Designing a minibinder against a GIY-YIG nuclease family protein

The target is a GIY-YIG nuclease family protein from a Dehalococcoidia bacterium.

Target sequence: MANVRGTYALLLILEKETAITVGKLANCSFPPGHYLYVGSALGGLPSRLRRHLRGGKRLHWHIDYLRQEAKVVEVWYLVSDERVECRWYQAAAAMPQAQVLLTGFGSTGCGCHSHLLYFASTPTFEAFRRQLGEKGLDLRKMSPGGQRSWPRPEQTA

Starting binder sequence: QSPEEYYELAQKLVTASPEAQRLFNEFSARERARVRAAGGVPDVLEINKRAAKRFLREYRRRLRRRQ

Every structure and binding outcome here comes from computation, not from experiment.

1. The binder edit P42Q is inferior to the starting design by the score. In the binder's loop, P42 rests against target C28 and forms a backbone hydrogen bond with target S29. Glutamine keeps the bond but loses the packing, and binder Y7 and V14 lose touch with target Q99 and V100. A new bond from binder R32 to the target L25 backbone apparently does not compensate. Proline stays.

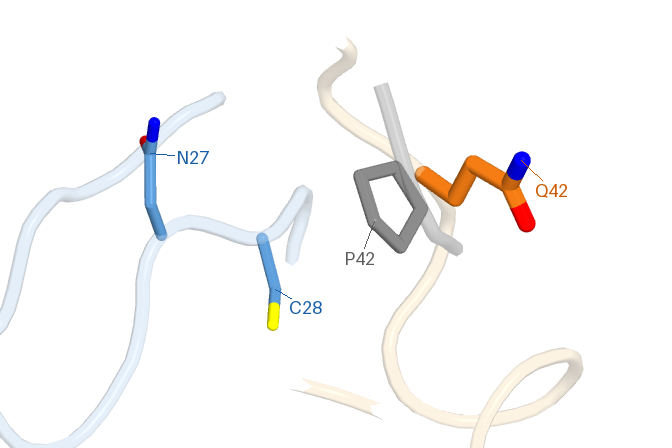
P42Q near target N27 and C28, with the old side chain gray, the new one orange and target residues blue. Each close-up shows one of several predicted models, with close polar atoms joined by dashes; a bond that most other predictions lack is treated as absent in the text.

2. With T15V, predicted binding is improved, and this becomes the best design so far. Both side chains, in the binder's first helix, pack against target A93, but V15 adds a hydrogen bond from its backbone to target Q90. Replacing a hydroxyl with a methyl probably suits the nonpolar alanine.

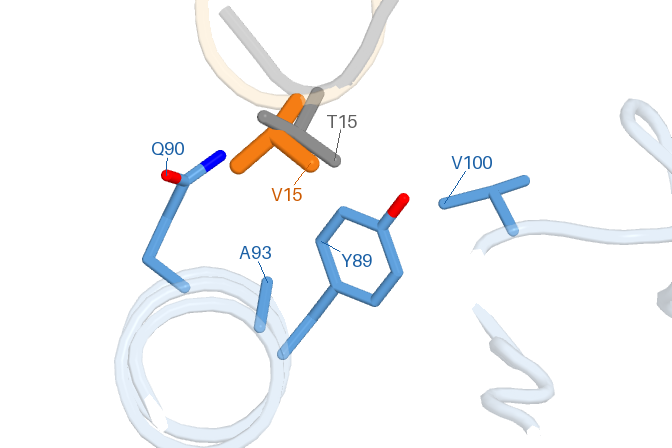
T15V with target Q90, A93 and V100.

3. V15K/R32Q/A52F/R62Y has a strongly negative predicted effect and is discarded. The binder has no reliable placement, so new contacts cannot be read. Previously, V15 touched target A93, R32 touched target C28, and A52 and R62 had no lasting partner. A charged lysine beside A93 is a plausible culprit, but it is not tested alone.

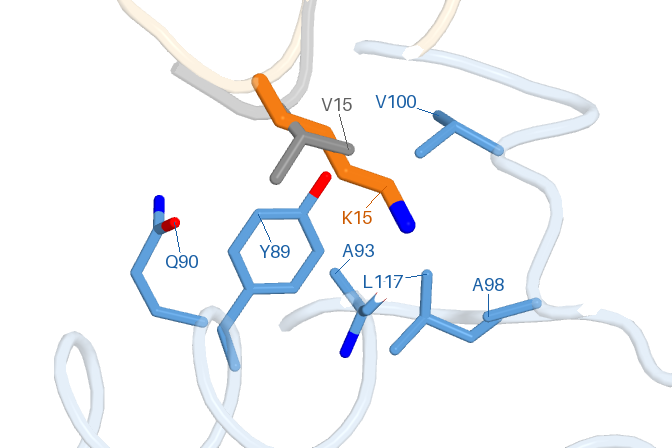
V15K overlaid on the earlier design's pose, near target Q90, A93 and V100.

4. For R32W/P42I/V44K/N48V, the modelled interaction gets much weaker, and the edits are dropped. No dependable binding arrangement emerges. Binder R32, P42 and V44 had all packed on target C28, V44 also on target F30 and L101, and N48 had bonded to the L101 backbone. Burying lysine among such nonpolar residues is usually costly, though any of the edits could contribute.

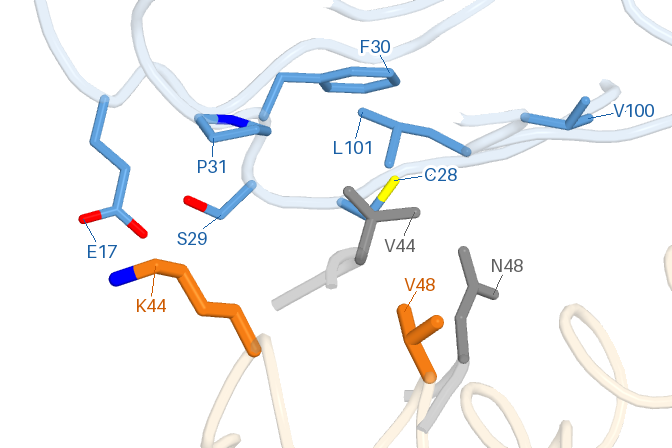
V44K and N48V overlaid on the earlier design's pose, near target C28, F30 and L101.

5. Q21N is superior by the score and is carried forward. In the best design so far, Q21 in the binder's second helix packs only on target T103, whereas asparagine touches both T103 and target H113. The shorter amide may fit more neatly between them.

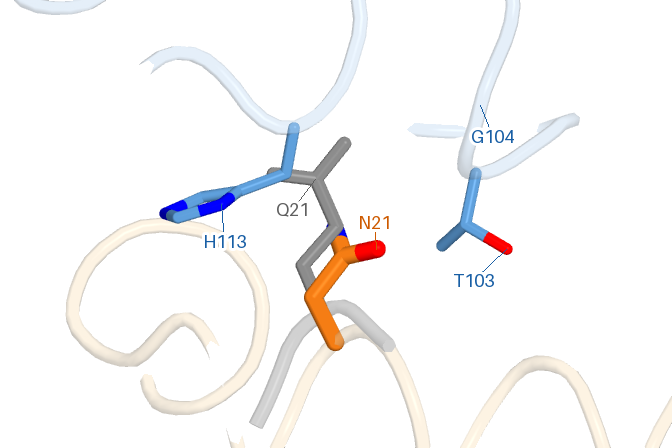
Q21N with target T103, G104 and H113.

6. Predicted binding is greatly reduced by Q11E, so glutamine stays. Binder Q11 lies against target Q99 and V100 and hydrogen-bonds to the V100 backbone; with glutamate, the complex cannot be modelled with confidence. Glutamate is similar in shape, but it is charged and lacks the amide hydrogen-bond donor, which is the likely problem.

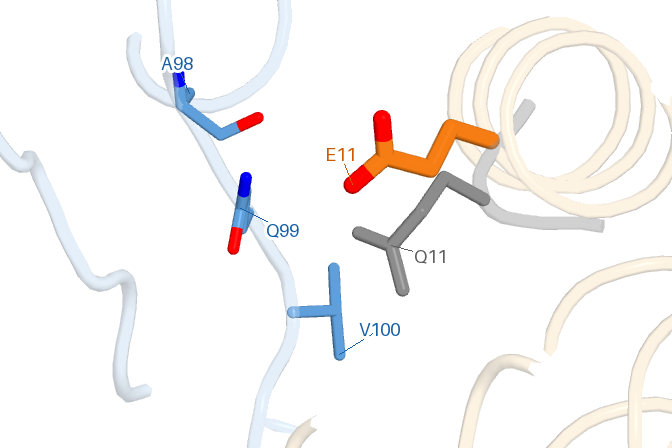
Q11E with target A98, Q99 and V100.

7. The predicted effect of V15A is strongly negative, and valine is retained. Binder V15 packs on target A93 and bonds to target Q90, while the alanine variant finds no trustworthy position. Alanine has the same backbone groups, so the missing side-chain bulk is probably what matters.

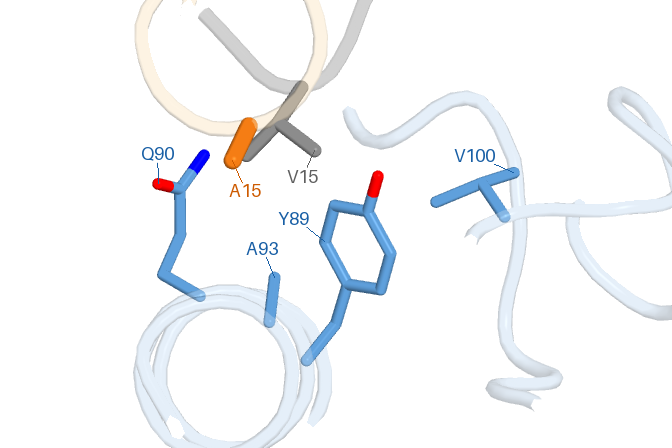
V15A with target Q90, A93 and V100.

8. With N25E/V41I/D43K/V44I, the modelled interaction gets stronger, and all four edits enter the best design so far. Binder D43 sat near the like-charged target E17, whereas K43 packs against E17 and target S29. I44 keeps valine's contacts with target C28, F30 and L101 and its backbone bond to S29. E25 retains the hydrogen bond to target T103 but not the packing, and I41 only grazes the target where valine packed on C28. Binder R36 also regains a bond to the target N27 backbone. Relief of charge repulsion is an attractive explanation, but no edit is isolated.

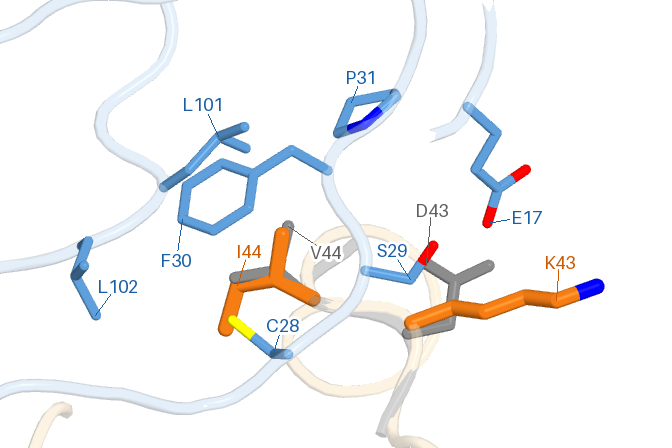
V44I and D43K with target E17, C28, S29, F30 and L101.

9. E25A/I41T/K43R/L45M leaves predicted binding essentially unchanged and is not adopted. Binder R43 forms a salt bridge with target E17, and M45 adds target Y118 to leucine's contacts with target P31 and L101. However, A25 cannot make the side-chain bond to target T103, and T41 remains peripheral. Gains and losses may cancel.

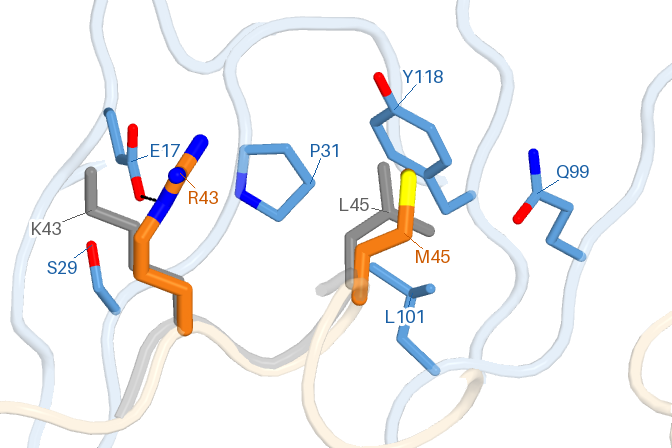
L45M and K43R with target E17, P31, L101 and Y118.

10. N48V is far inferior by the score, so asparagine remains. In the binder's third helix, N48 hydrogen-bonds to the backbone of target L101, while valine can only pack against that residue. Binder V14 also loses target V100, though new packing appears at binder V15, E25 and I44. Extra nonpolar contact seems a poor substitute for satisfying a polar backbone group. This edit may also have contributed to the result of variant 4.

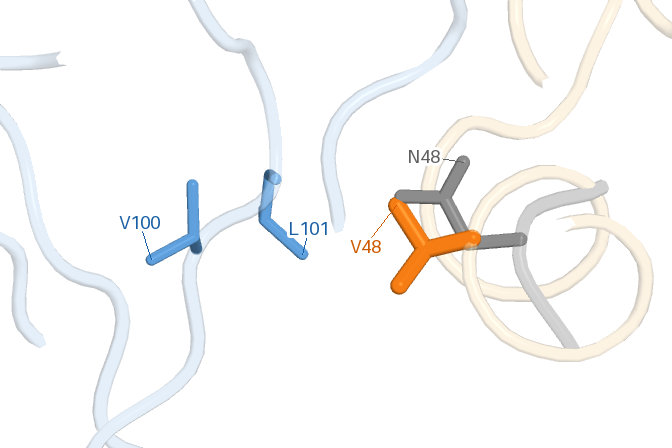
N48V with target V100 and L101.

11. The predicted effect of V15I is neutral, and valine stays. Isoleucine preserves the packing on target A93 and the backbone bond to target Q90, while binder E25 gains packing on target T103. Considering threonine and alanine too, the site seems to prefer a branched nonpolar side chain, with room for an extra carbon.

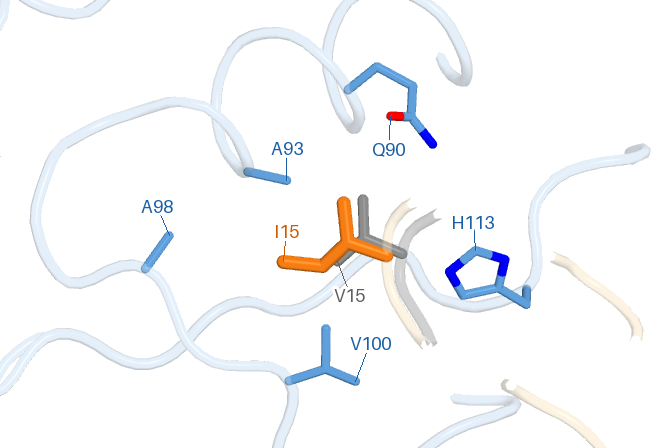
V15I with target Q90, A93 and V100.

12. N21T/I41F/P42T/L45V is about level by the score and is set aside. Binder F41 packs on target A19, N27 and C28, improving on isoleucine's glancing contact. Meanwhile, T21 loses target T103, T42 loses C28, and V45 loses target P31 and hardly reaches target L101. Other contacts come and go, so the aromatic ring may be offsetting losses elsewhere.

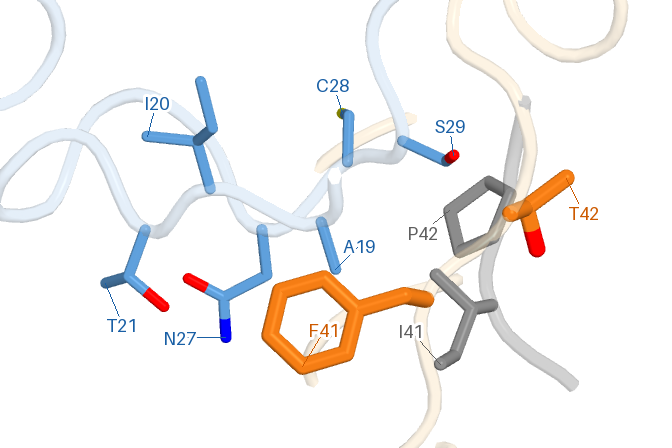
I41F and P42T with target A19, N27, C28 and S29.

13. With R65E, the modelled interaction holds about steady, and the edit is not kept. Neither side chain, near the end of the binder's third helix, makes a lasting target contact, which probably explains why reversing the charge matters so little.

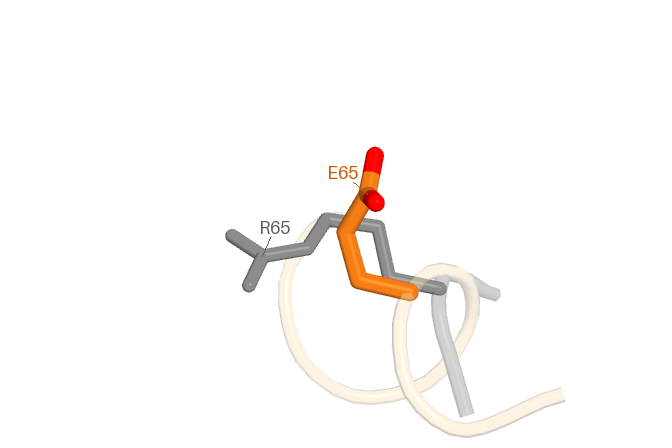
R65E, with no target residue near enough to draw.

14. P18L/R36F/I44V/L45I sharply reduces predicted binding and is discarded. Binder L18 keeps proline's packing on target H113 and adds a backbone bond, but F36 loses the bond to target N27. V44 and I45 retain only target L101, giving up target C28, S29, F30 and P31, and binder K43 leaves target E17. Valine at 44 made the full set of contacts in the starting design, so the combination has probably shifted the binder.

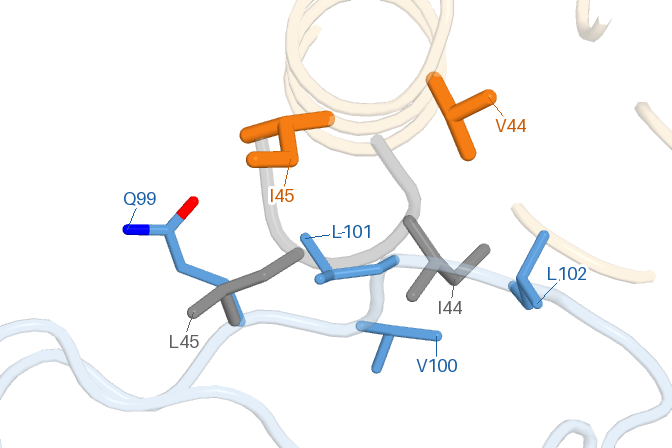
I44V and L45I near target V100, L101 and L102, with the old binder overlaid on the new pose.

15. Predicted binding is about the same with K12R, so lysine stays. Although it neighbors binder Q11, position 12 has no persistent target contact with either residue, and the swap preserves its positive charge.

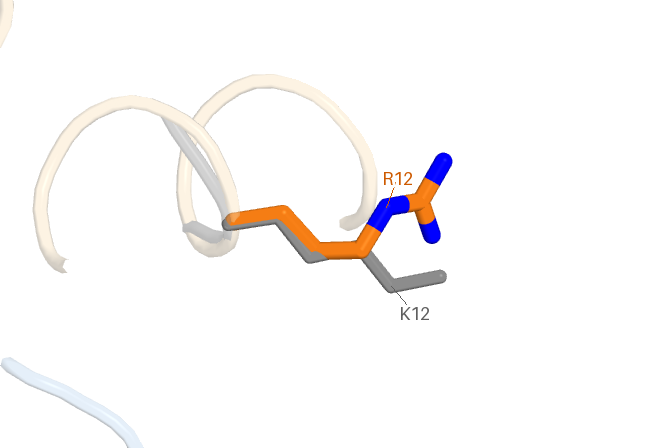
K12R, with no target residue within drawing range.

16. The modelled interaction gets weaker with L45Y, and leucine is kept. Binder L45 packs on target P31 and L101, whereas tyrosine touches target Q99 instead. Binder Y7 loses its hold on Q99, and V14 loses target V100. The large ring may fit leucine's site poorly and displace the first helix's contacts.

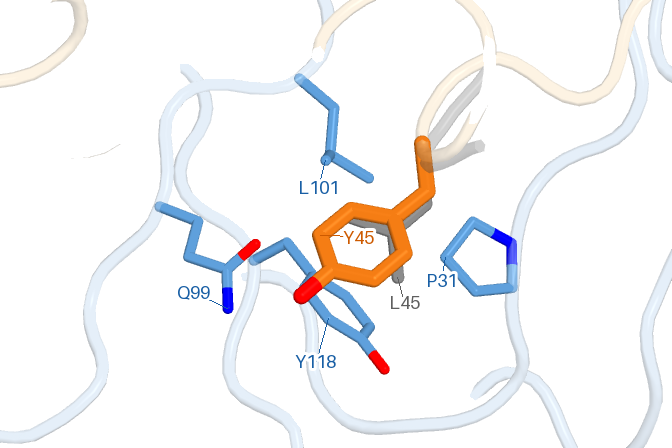
L45Y with target P31, Q99, L101 and Y118.

17. R36Q is roughly equal by the score and is not carried forward. Glutamine reproduces arginine's hydrogen bond to the target N27 backbone, and binder I41 gains packing on target S29. A positive charge therefore seems unnecessary at position 36.

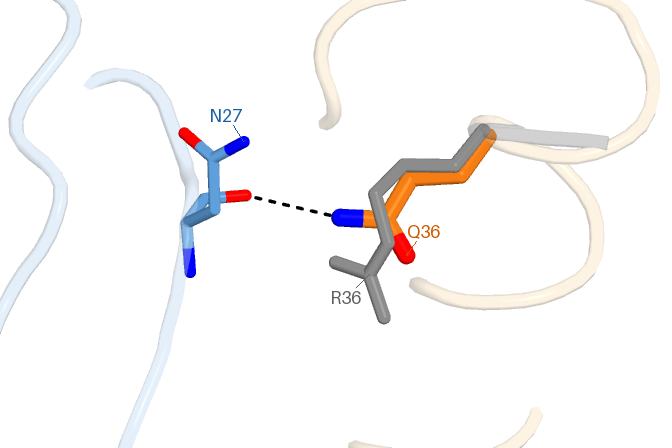
R36Q beside target N27.

18. For R36P/I41W/K43H/L45V, the predicted effect is close to neutral, and the best design so far stands. Binder W41 spreads across target A19, N27, C28 and S29, and binder R32 engages target L25 and A26. In exchange, P36 loses the N27 bond, H43 trades target E17 and S29 for P31, V45 only brushes the target, and binder P42 leaves C28. As in variant 12, an aromatic residue at 41 may balance the losses.

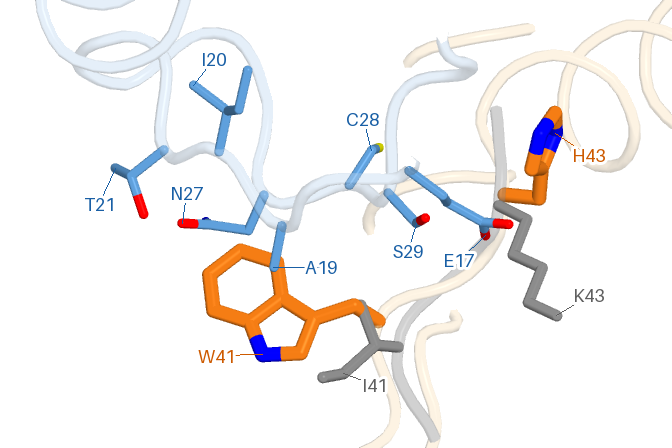
I41W and K43H with target E17, A19, N27, C28 and S29.

19. P18T/R36K/K43E/I44Y greatly reduces predicted binding and is dropped. No reliable complex is modelled, so the fate of the old contacts with target H113, N27, E17 and F30 is unknown. Binder E43 would restore a negative charge beside E17, and Y44 might crowd the site at F30 and L101, but neither is tested separately.

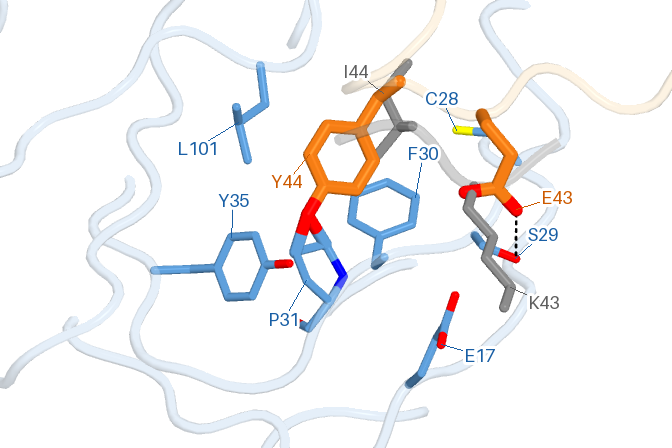
I44Y and K43E overlaid on the earlier design's pose, near target E17, F30 and L101.

The best design overall is variant 8, which carries T15V/Q21N/N25E/V41I/D43K/V44I. It is far superior to the starting design by the score, and its interface is predicted with confidence.

Final binder sequence: QSPEEYYELAQKLVVASPEANRLFEEFSARERARVRAAGGIPKILEINKRAAKRFLREYRRRLRRRQ

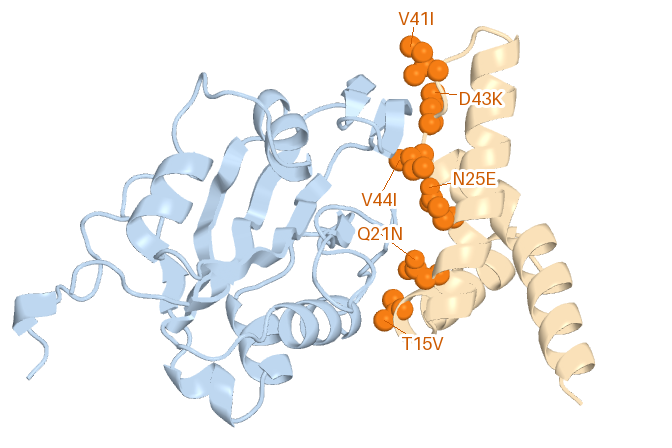
The final complex, with the target pale blue, the binder pale orange and side chains that differ from the start as orange spheres.

The predictions favor a binder that meets the backbone of the target's V100–L101 loop with neutral amides, Q11 and N48, while binder Y7 and V14 cover target Q99 and V100. They favor valine or isoleucine at binder position 15, against target A93, and asparagine over glutamine at 21, beside target T103 and H113. Around target C28, F30, P31 and L101, the favored arrangement is binder P42, a branched aliphatic residue at 44 and leucine at 45, with backbone bonds from 42 and 44 to target S29.

On less direct evidence, the predictions favor a positive residue at binder position 43, near target E17, and leave room for an aromatic ring at 41. Positions 12, 36 and 65 tolerate the single edits tried. The edits they clearly disfavor are acid at 11, alanine at 15, glutamine at 42, tyrosine at 45 and valine at 48. Lysine or tyrosine at 44 and renewed acid at 43 are also suspect, though they appear only in combinations.